# Reading a minibinder's interface with SecB

The surface this binder covers includes an exposed strand edge, a loop rich in hydrophobic side chains, and neighboring helices bearing several arginines. It belongs to the protein-export protein SecB from Rhodospirillales.

The target sequence: MANTPETTSGNGEGAAAAPGTGDGAPAQPPLTINAQYIKDLSFEAPSAPGIFKEMQNRQPDINVNVNVQATPLGDNAYEVVLVTRAECKLAESTAFLTELSYGGVFTLNVPQEHLRPVLLIECPRILFPFARHILANTTREGGFLPLMLGPIDFVAMYQRHAQQQQDQQQAAAGGDQGGSVA

The starting minibinder, 91 residues long: GHPYYIGGEQFVFFNWLSLDALESTIEYLEEVMNDEELRESMSREDKEELLEAFEELYDRFYENYDGDDDEDYLEALEEFERLIEEYRRRI

Computed backbone of the complex, before any changes:
């Protein structure tokens, strides 16, 4: 069969049809970052400008909530969104509220058993420095000292979520639900 | 298939001038200096504004320093100052 051709040997552009010459190198990386973007960014300072004077005399309380979502896009591609919500309060007054949904598109070439840990640990770990920078810059432009987020332990987040899922599945499992506990 | 989700993690109360906040600020400055992709995403103006933000934060951390019995805080302040100087030279 006059197949596709030796024209592919040694040439990156023509290698697709006859891969025999390329087998000495890895074909695909396990993780590729295809895009990064802000999906949503909000900032509100409902007590400005009066709150700024009060903040000179008192240290605020900051609460941060972090969520990770990963959605299949097809062709081993996934959108991972790191959602960070920060609320800064001074006593009963809200100094600011900000929420960032920071997204990335990742192509994964990993075994199935590694898919969830890569999507929910490694991918958000990659996105976090960028999200952190955006939040610091946003709060600074809002008139506050920049919010410098501390490190986030995505492994611990994943492990707690996996345990909760396992507990829920055992509690909801049919068949032996009531009979398995003596 | 189905979306994957991890949610609801409450993190660290940030006292804006605590040792934890100072250490987090140091880590961020180190990431900016060491991550070429992050630096390349930043314009020259962004880098200069970030320098001003770090300098302002240093002054605020310094004013918050009690002076008497927090050697870890002082050590972190000195590290932060050194890193700001290095960042200034690089931009």
């Amino acid at each position: 069969m006059a197949n596709t051709p030796e024209t592919t040997s040694g040439n990156g552009e023509g290698a697709a049809a006859a891969p025999g010459t390329g087998d000495g190198a890895p074909a695909q990386p396990p993780l590729t970052i295809n895009a990064q973007y802000i999906k949503d960014l909000s900032f509100e300072a409902p007590s400005a400008p009066g709150i700024f004077k009060e903040m000179q005399n008192r240290q605020p309380d900051i609460n941060v909530n972090v969520n990770v979502q990963a959605t299949p896009l097809g062709d081993n591609a996934y959108e991972v969104v790191l959602v960070t919500r920060a609320e800064c309060k001074l006593a009963e007054s809200t100094a600011f509220l900000t929420e960032l949904s920071y997204g990335g598109v990742f192509t994964l070439n990993v075994p199935q058993e590694h898919l969830r840990p890569v999507l929910l640990i490694e991918c958000p770990r990659i996105l976090f420095p960028f999200a952190r920078h955006i939040l610091a810059n946003t709060t600074r432009e809002g008139g506050f000292l920049p919010l410098m987020l501390g490190p986030i332990d995505f492994v611990a987040m994943y492990q707690r979520h996996a345990q909760q899922q396992q507990d829920q599945q055992q509690a909801a499992a049919g068949g032996d639900q009531g009979g398995s506990v003596a | 298939g189905h979306p994957y989700y991890i949610g609801g993690e409450q993190f660290v109360f940030f006292n804006w001038l605590s040792l934890d906040a100072l250490e987090s600020t140091i880590e961020y400055l180190e990431e900016v200096m060491n991550d070429e992709e992050l630096r390349e995403s930043m314009s020259r103006e962004d880098k200069e504004e970030l320098l001003e933000a770090f300098e302002e934060l240093y002054d605020r951390f310094y004013e918050n320093y009690d002076g008497d019995d927090d050697e870890d805080y002082l050590e972190a302040l000195e590290e932060f100052e050194r890193l700001i100087e290095e960042y200034r030279r690089r931009i």

Nothing here is measured; every structure and outcome is a prediction. Each variant is built on, and compared with, the best design so far, called the baseline. Replacements are always in the binder.

## 1. E31D

Q: Glu31, in the binder's first helix, rests against target Pro129 and forms a salt bridge with Arg132. Does E31D strengthen the binder's hold?

A: No, predicted binding gets weaker, and Glu31 stays. The variant has no reliable pose, so we can only infer that aspartate keeps the charge but lacks the reach.

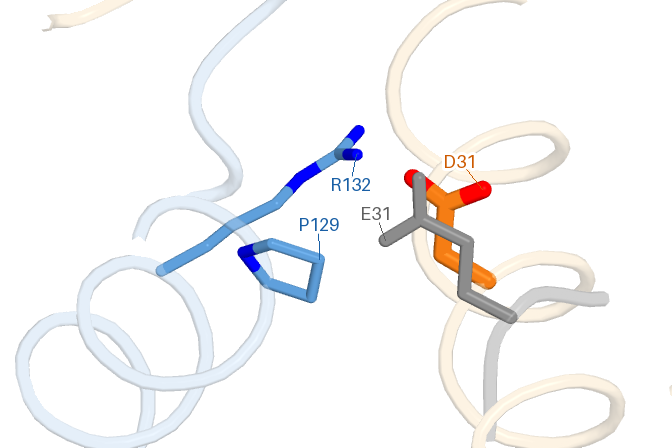
E31D laid onto the earlier pose, with the old side chain gray, the new one orange, and target Pro129 and Arg132 blue. Throughout, dashed lines are the polar contacts of just the one model drawn; a bond that most other predictions lack is treated as absent in the text.

## 2. A53V

Q: Ala53, in the binder's third helix, grazes target Arg140 and Pro146. Does A53V make the binder less effective?

A: Yes, it is predicted to be less effective, so the baseline stands. The extra bulk may not fit this version of the interface, but the pose is too uncertain to tell.

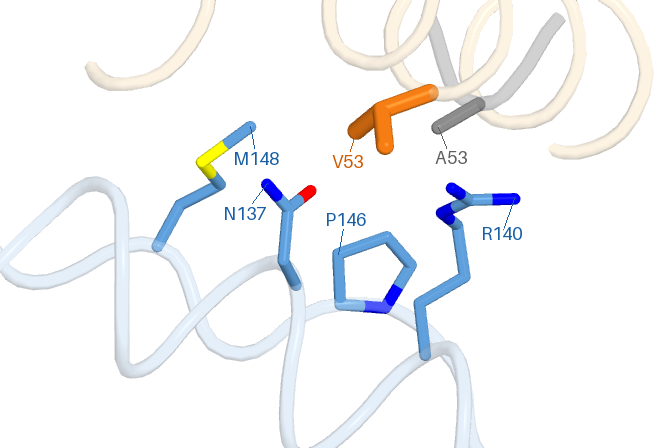
A53V with target Asn137, Arg140, Pro146 and Met148.

## 3. N64M

Q: Binder Asn64, also in the third helix, hydrogen-bonds to target Gln59. Suppose someone swaps in N64M. Is that an upgrade?

A: No, the prediction is more of a wash, and Asn64 stays. Methionine lacks the amide for that bond, but without a trustworthy pose, the contacts cannot explain the result.

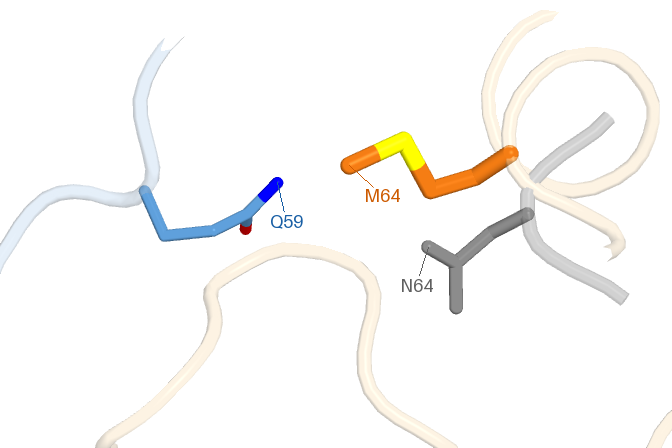
N64M with target Gln59.

## 4. E9Y

Q: Glu9, in the binder's strand, pairs its backbone with target Val66, touches Met157 and forms a salt bridge with Arg160. Is E9Y predicted to strengthen or weaken binding?

A: It is predicted to weaken it, so Glu9 remains. No dependable pose emerges, though losing the negative charge opposite target Arg160 is a plausible cause.

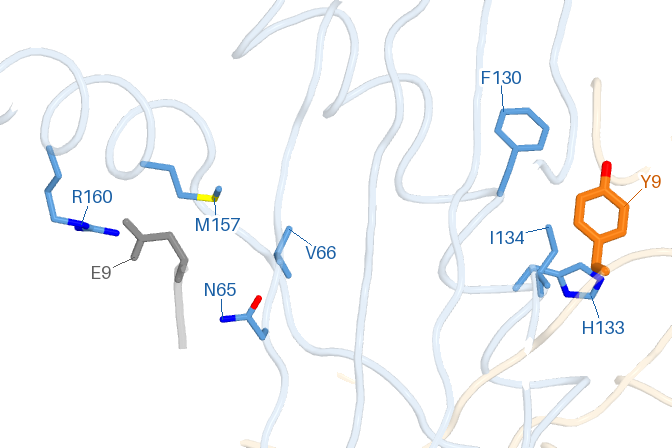
E9Y laid onto the earlier pose, with target residues including Val66, Met157 and Arg160.

## 5. L17P

Q: Leu17, in a binder loop, makes only glancing contact with target Gln59. What is the impact of L17P on binding strength?

A: Predicted strength decreases, and Leu17 is kept. The variant's placement is uncertain, but proline restricts the backbone and may distort the loop.

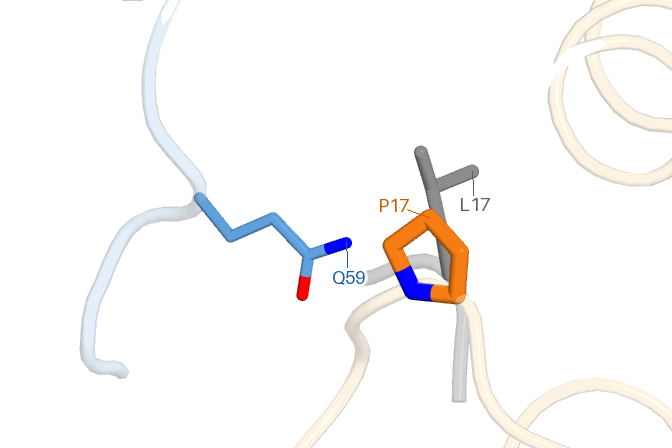
L17P laid onto the earlier pose, with target Gln59.

## 6. G1N+V12H+S24N+E27D

Q: The binder's terminal Gly1 brushes target Pro72, and its strand residue Val12 brushes target Ile62. In its first helix, Ser24 bonds through its backbone to target Arg132, while Glu27 leans on target Pro151. Does G1N+V12H+S24N+E27D strengthen the hold?

A: Yes, predicted binding is far stronger, and this becomes the baseline. Asn24 keeps the backbone bond and adds contact with target Met148 and Gly150, while binder Asp27 forms a salt bridge with target Arg132. The new Asn1 finds no steady partner, and His12 remains peripheral.

Elsewhere, binder Phe13 gains a backbone bond to target Ile62, while hydrogen bonds to target Asn67 disappear. Longer strand pairing and a better-seated helix may explain the gain, but no single replacement can take the credit.

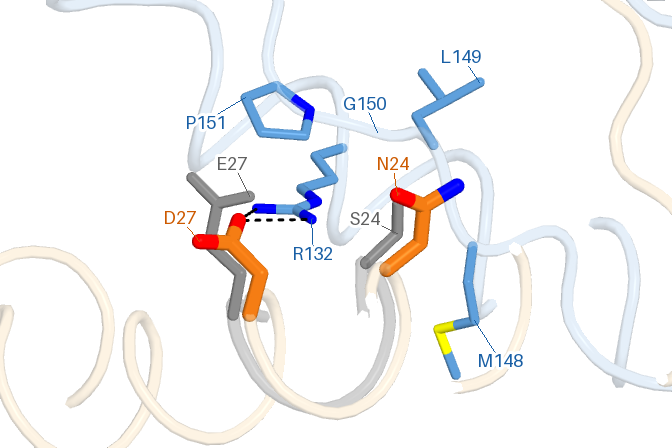
S24N+E27D with target Arg132, Met148, Gly150 and Pro151.

## 7. Q10E

Q: Gln10, in the binder's strand, lightly touches target Asn63, Val64 and Asn65. Does Q10E render the binder less effective?

A: Yes, less effective in the prediction, so Gln10 stays. Glutamate settles against target Asn65, and the bonds to target Asn67 return. These gains do not explain the decline.

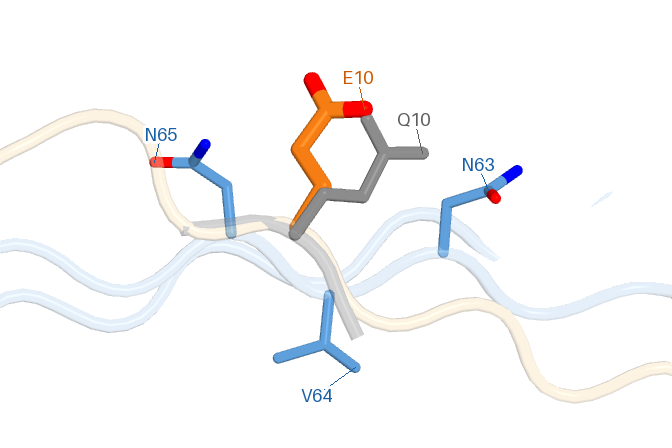
Q10E with target Asn63, Val64 and Asn65.

## 8. A53V

Q: In the current baseline, Ala53 of the third helix lies against target Arg140. Suppose someone swaps in A53V here. Is that an upgrade?

A: Yes, a predicted upgrade, and it is carried forward. Valine nestles against target Ala136, Asn137 and Pro146. Binder Asn24 now uses its side chain to bond with target Arg132 and the Leu149 backbone, while binder Asp27 loses its salt bridge and Tyr28 its bond to target His133.

The same replacement fares worse in variant 2. The intervening replacements may have seated the binder so that valine's extra methyl groups fill a gap.

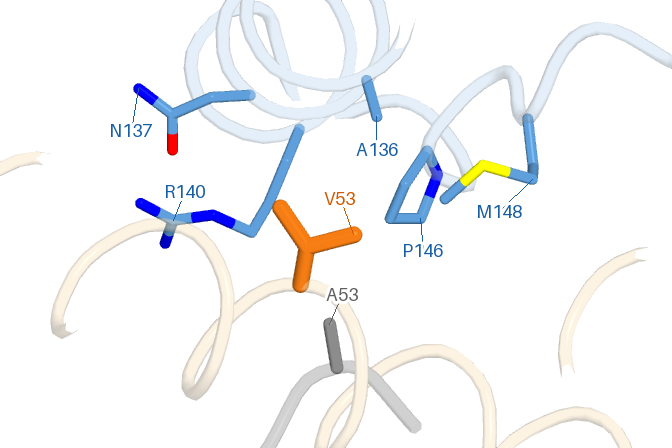
A53V with target Ala136, Asn137, Arg140 and Pro146.

## 9. F11Q

Q: Phe11, in the binder's strand, pairs its backbone with target Val64 and lies against Val66 and Ile152. Is F11Q predicted to strengthen or weaken binding?

A: It is predicted to strengthen it, and Gln11 joins the baseline. Glutamine preserves the pairing and hydrogen-bonds to the backbone of target Gly150 and Pro151, while binder Gln10 gains a bond to target Asn65. The amide probably satisfies backbone groups that a phenyl ring cannot.

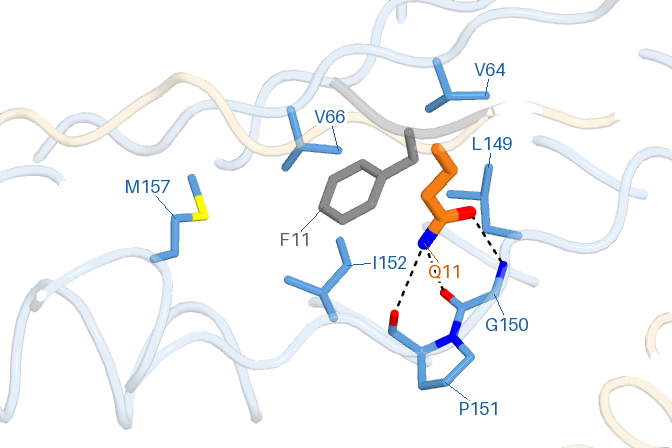
F11Q with target Val64, Val66, Gly150, Pro151 and Ile152.

## 10. F14K

Q: Phe14, in the loop after the binder's strand, now only skims target Gln59, Pro60 and Asp61. How does F14K affect binding strength?

A: Computed strength increases, and Lys14 is carried forward. Lysine skims the same residues, while binder Pro3 gains a backbone bond to target Arg116. The local contacts offer no clear explanation, though a positive charge near target Asp61 may help.

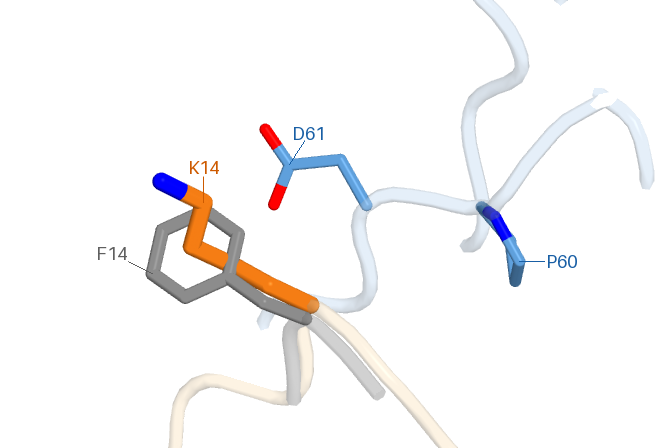
F14K with target Pro60 and Asp61.

## 11. P3T

Q: Pro3, in the binder's opening loop, bonds through its backbone to target Arg116. Does P3T strengthen the hold?

A: No, predicted binding stays roughly where it was, and Pro3 remains. Threonine hydrogen-bonds to target Thr71 instead, perhaps an even trade.

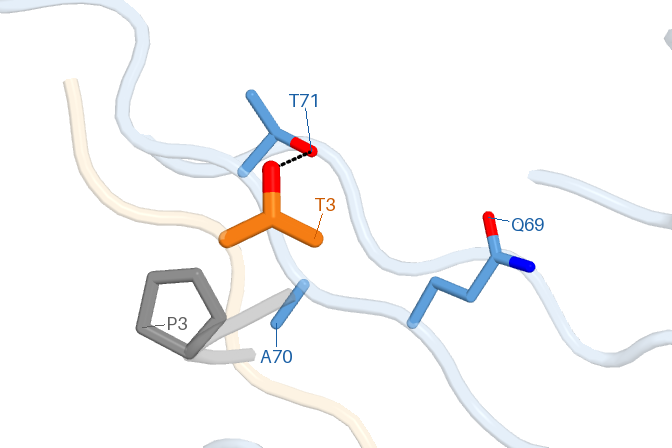
P3T, with the old binder laid onto the new pose, beside target Gln69, Ala70 and Thr71.

## 12. E9L

Q: The binder's strand residue Glu9 pairs with target Val66, contacts Ile152 and Met157, and still forms its salt bridge with Arg160. Does E9L make the binder less effective?

A: Yes, it is modelled as less effective, so Glu9 stays. Leucine keeps the backbone pairing and hydrophobic contacts but loses the salt bridge. With tyrosine also faring worse, the charge probably matters here.

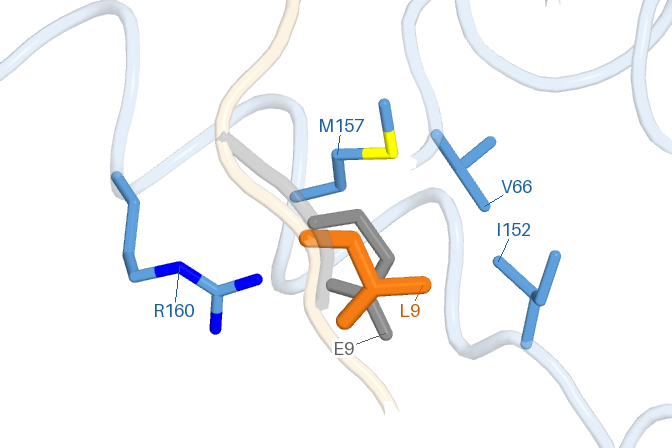
E9L with target Val66, Ile152, Met157 and Arg160.

## 13. N24F

Q: Asn24, in the binder's first helix, hydrogen-bonds to target Arg132 and the backbone of Met148 and Leu149. Would swapping in N24F be an upgrade?

A: No, it is predicted to be a wash, and Asn24 is kept. The ring lies on target Gly150 and Pro151. That packing may offset the loss of both the hydrogen bonds and binder Glu31's salt bridge.

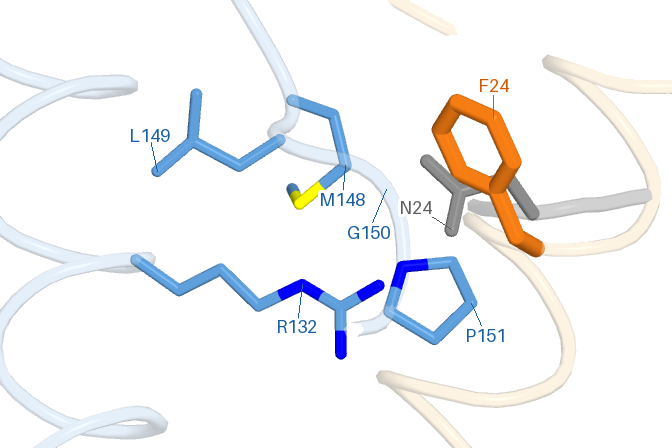
N24F with target Arg132, Met148, Leu149, Gly150 and Pro151.

## 14. L50I

Q: Leu50, in the binder's third helix, sits against target His133. Is L50I predicted to strengthen or weaken binding?

A: It is predicted to weaken it, so Leu50 remains. Isoleucine touches the same histidine, leaving the result unexplained by contacts. Its branch near the backbone may suit this spot less well.

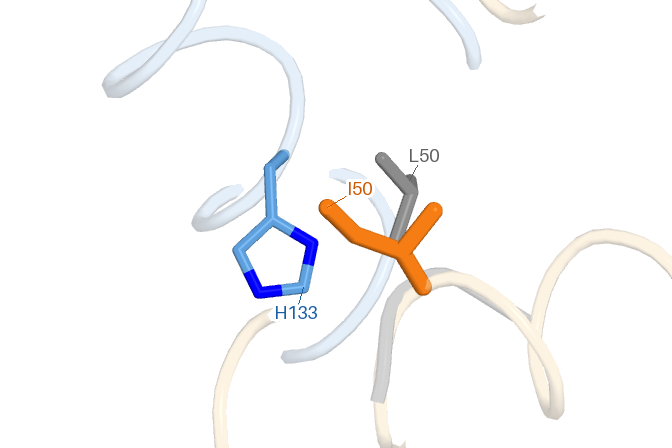
L50I with target His133.

## 15. Y5V

Q: Tyr5, in the binder's opening loop, spans target Asn67, Gln69 and His161, and its backbone bonds to that histidine. What does Y5V do to binding strength?

A: Predicted strength decreases, and Tyr5 stays. Valine retains only the contact with target Gln69, probably because it is too small to bridge the target's strand and helix.

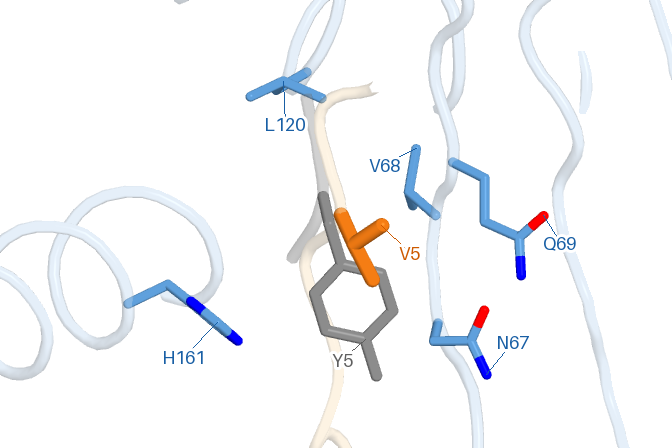
Y5V with target Asn67, Gln69 and His161.

## What the predictions favor

The best design is variant 10, which carries G1N+F11Q+V12H+F14K+S24N+E27D+A53V. It is predicted to bind far better than the start, and its interface is modelled with confidence.

Its sequence: NHPYYIGGEQQHFKNWLSLDALENTIDYLEEVMNDEELRESMSREDKEELLEVFEELYDRFYENYDGDDDEDYLEALEEFERLIEEYRRRI

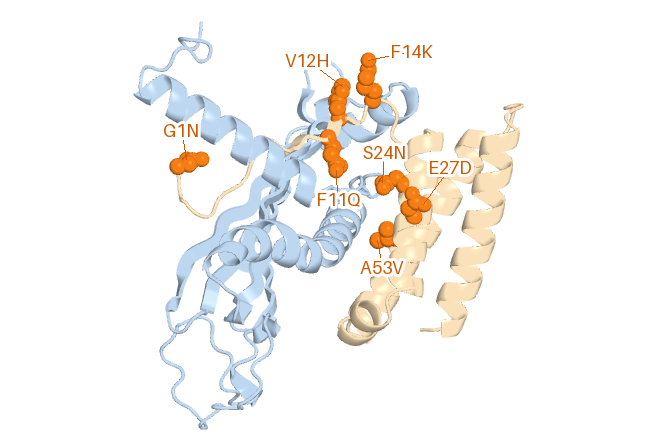
The whole final complex, with the target pale blue, the binder pale orange, and side chains that differ from the start as orange spheres.

The predictions favor a binder that pairs with SecB's strand edge, here through the backbones of binder residues 4, 6, 9, 11 and 13. The binder's Tyr4, Ile6, Phe13 and Trp16 supply hydrophobic packing, though no variant tests them. Along this stretch, the preferred side chains are a large aromatic at 5, an acid at 9 facing target Arg160, neutral amides at 10 and 11, and lysine over phenylalanine at 14.

In the binder's helices, the predictions favor glutamate at 31, leucine at 50 and valine at 53, the last only once variant 6's replacements are present. Position 24 accepts either a hydrogen-bonding amide or an aromatic ring.

The binder changes predicted to cost binding are removing the charge at 9, adding an acid at 10, shortening 5 or 31, and placing proline at 17 or isoleucine at 50.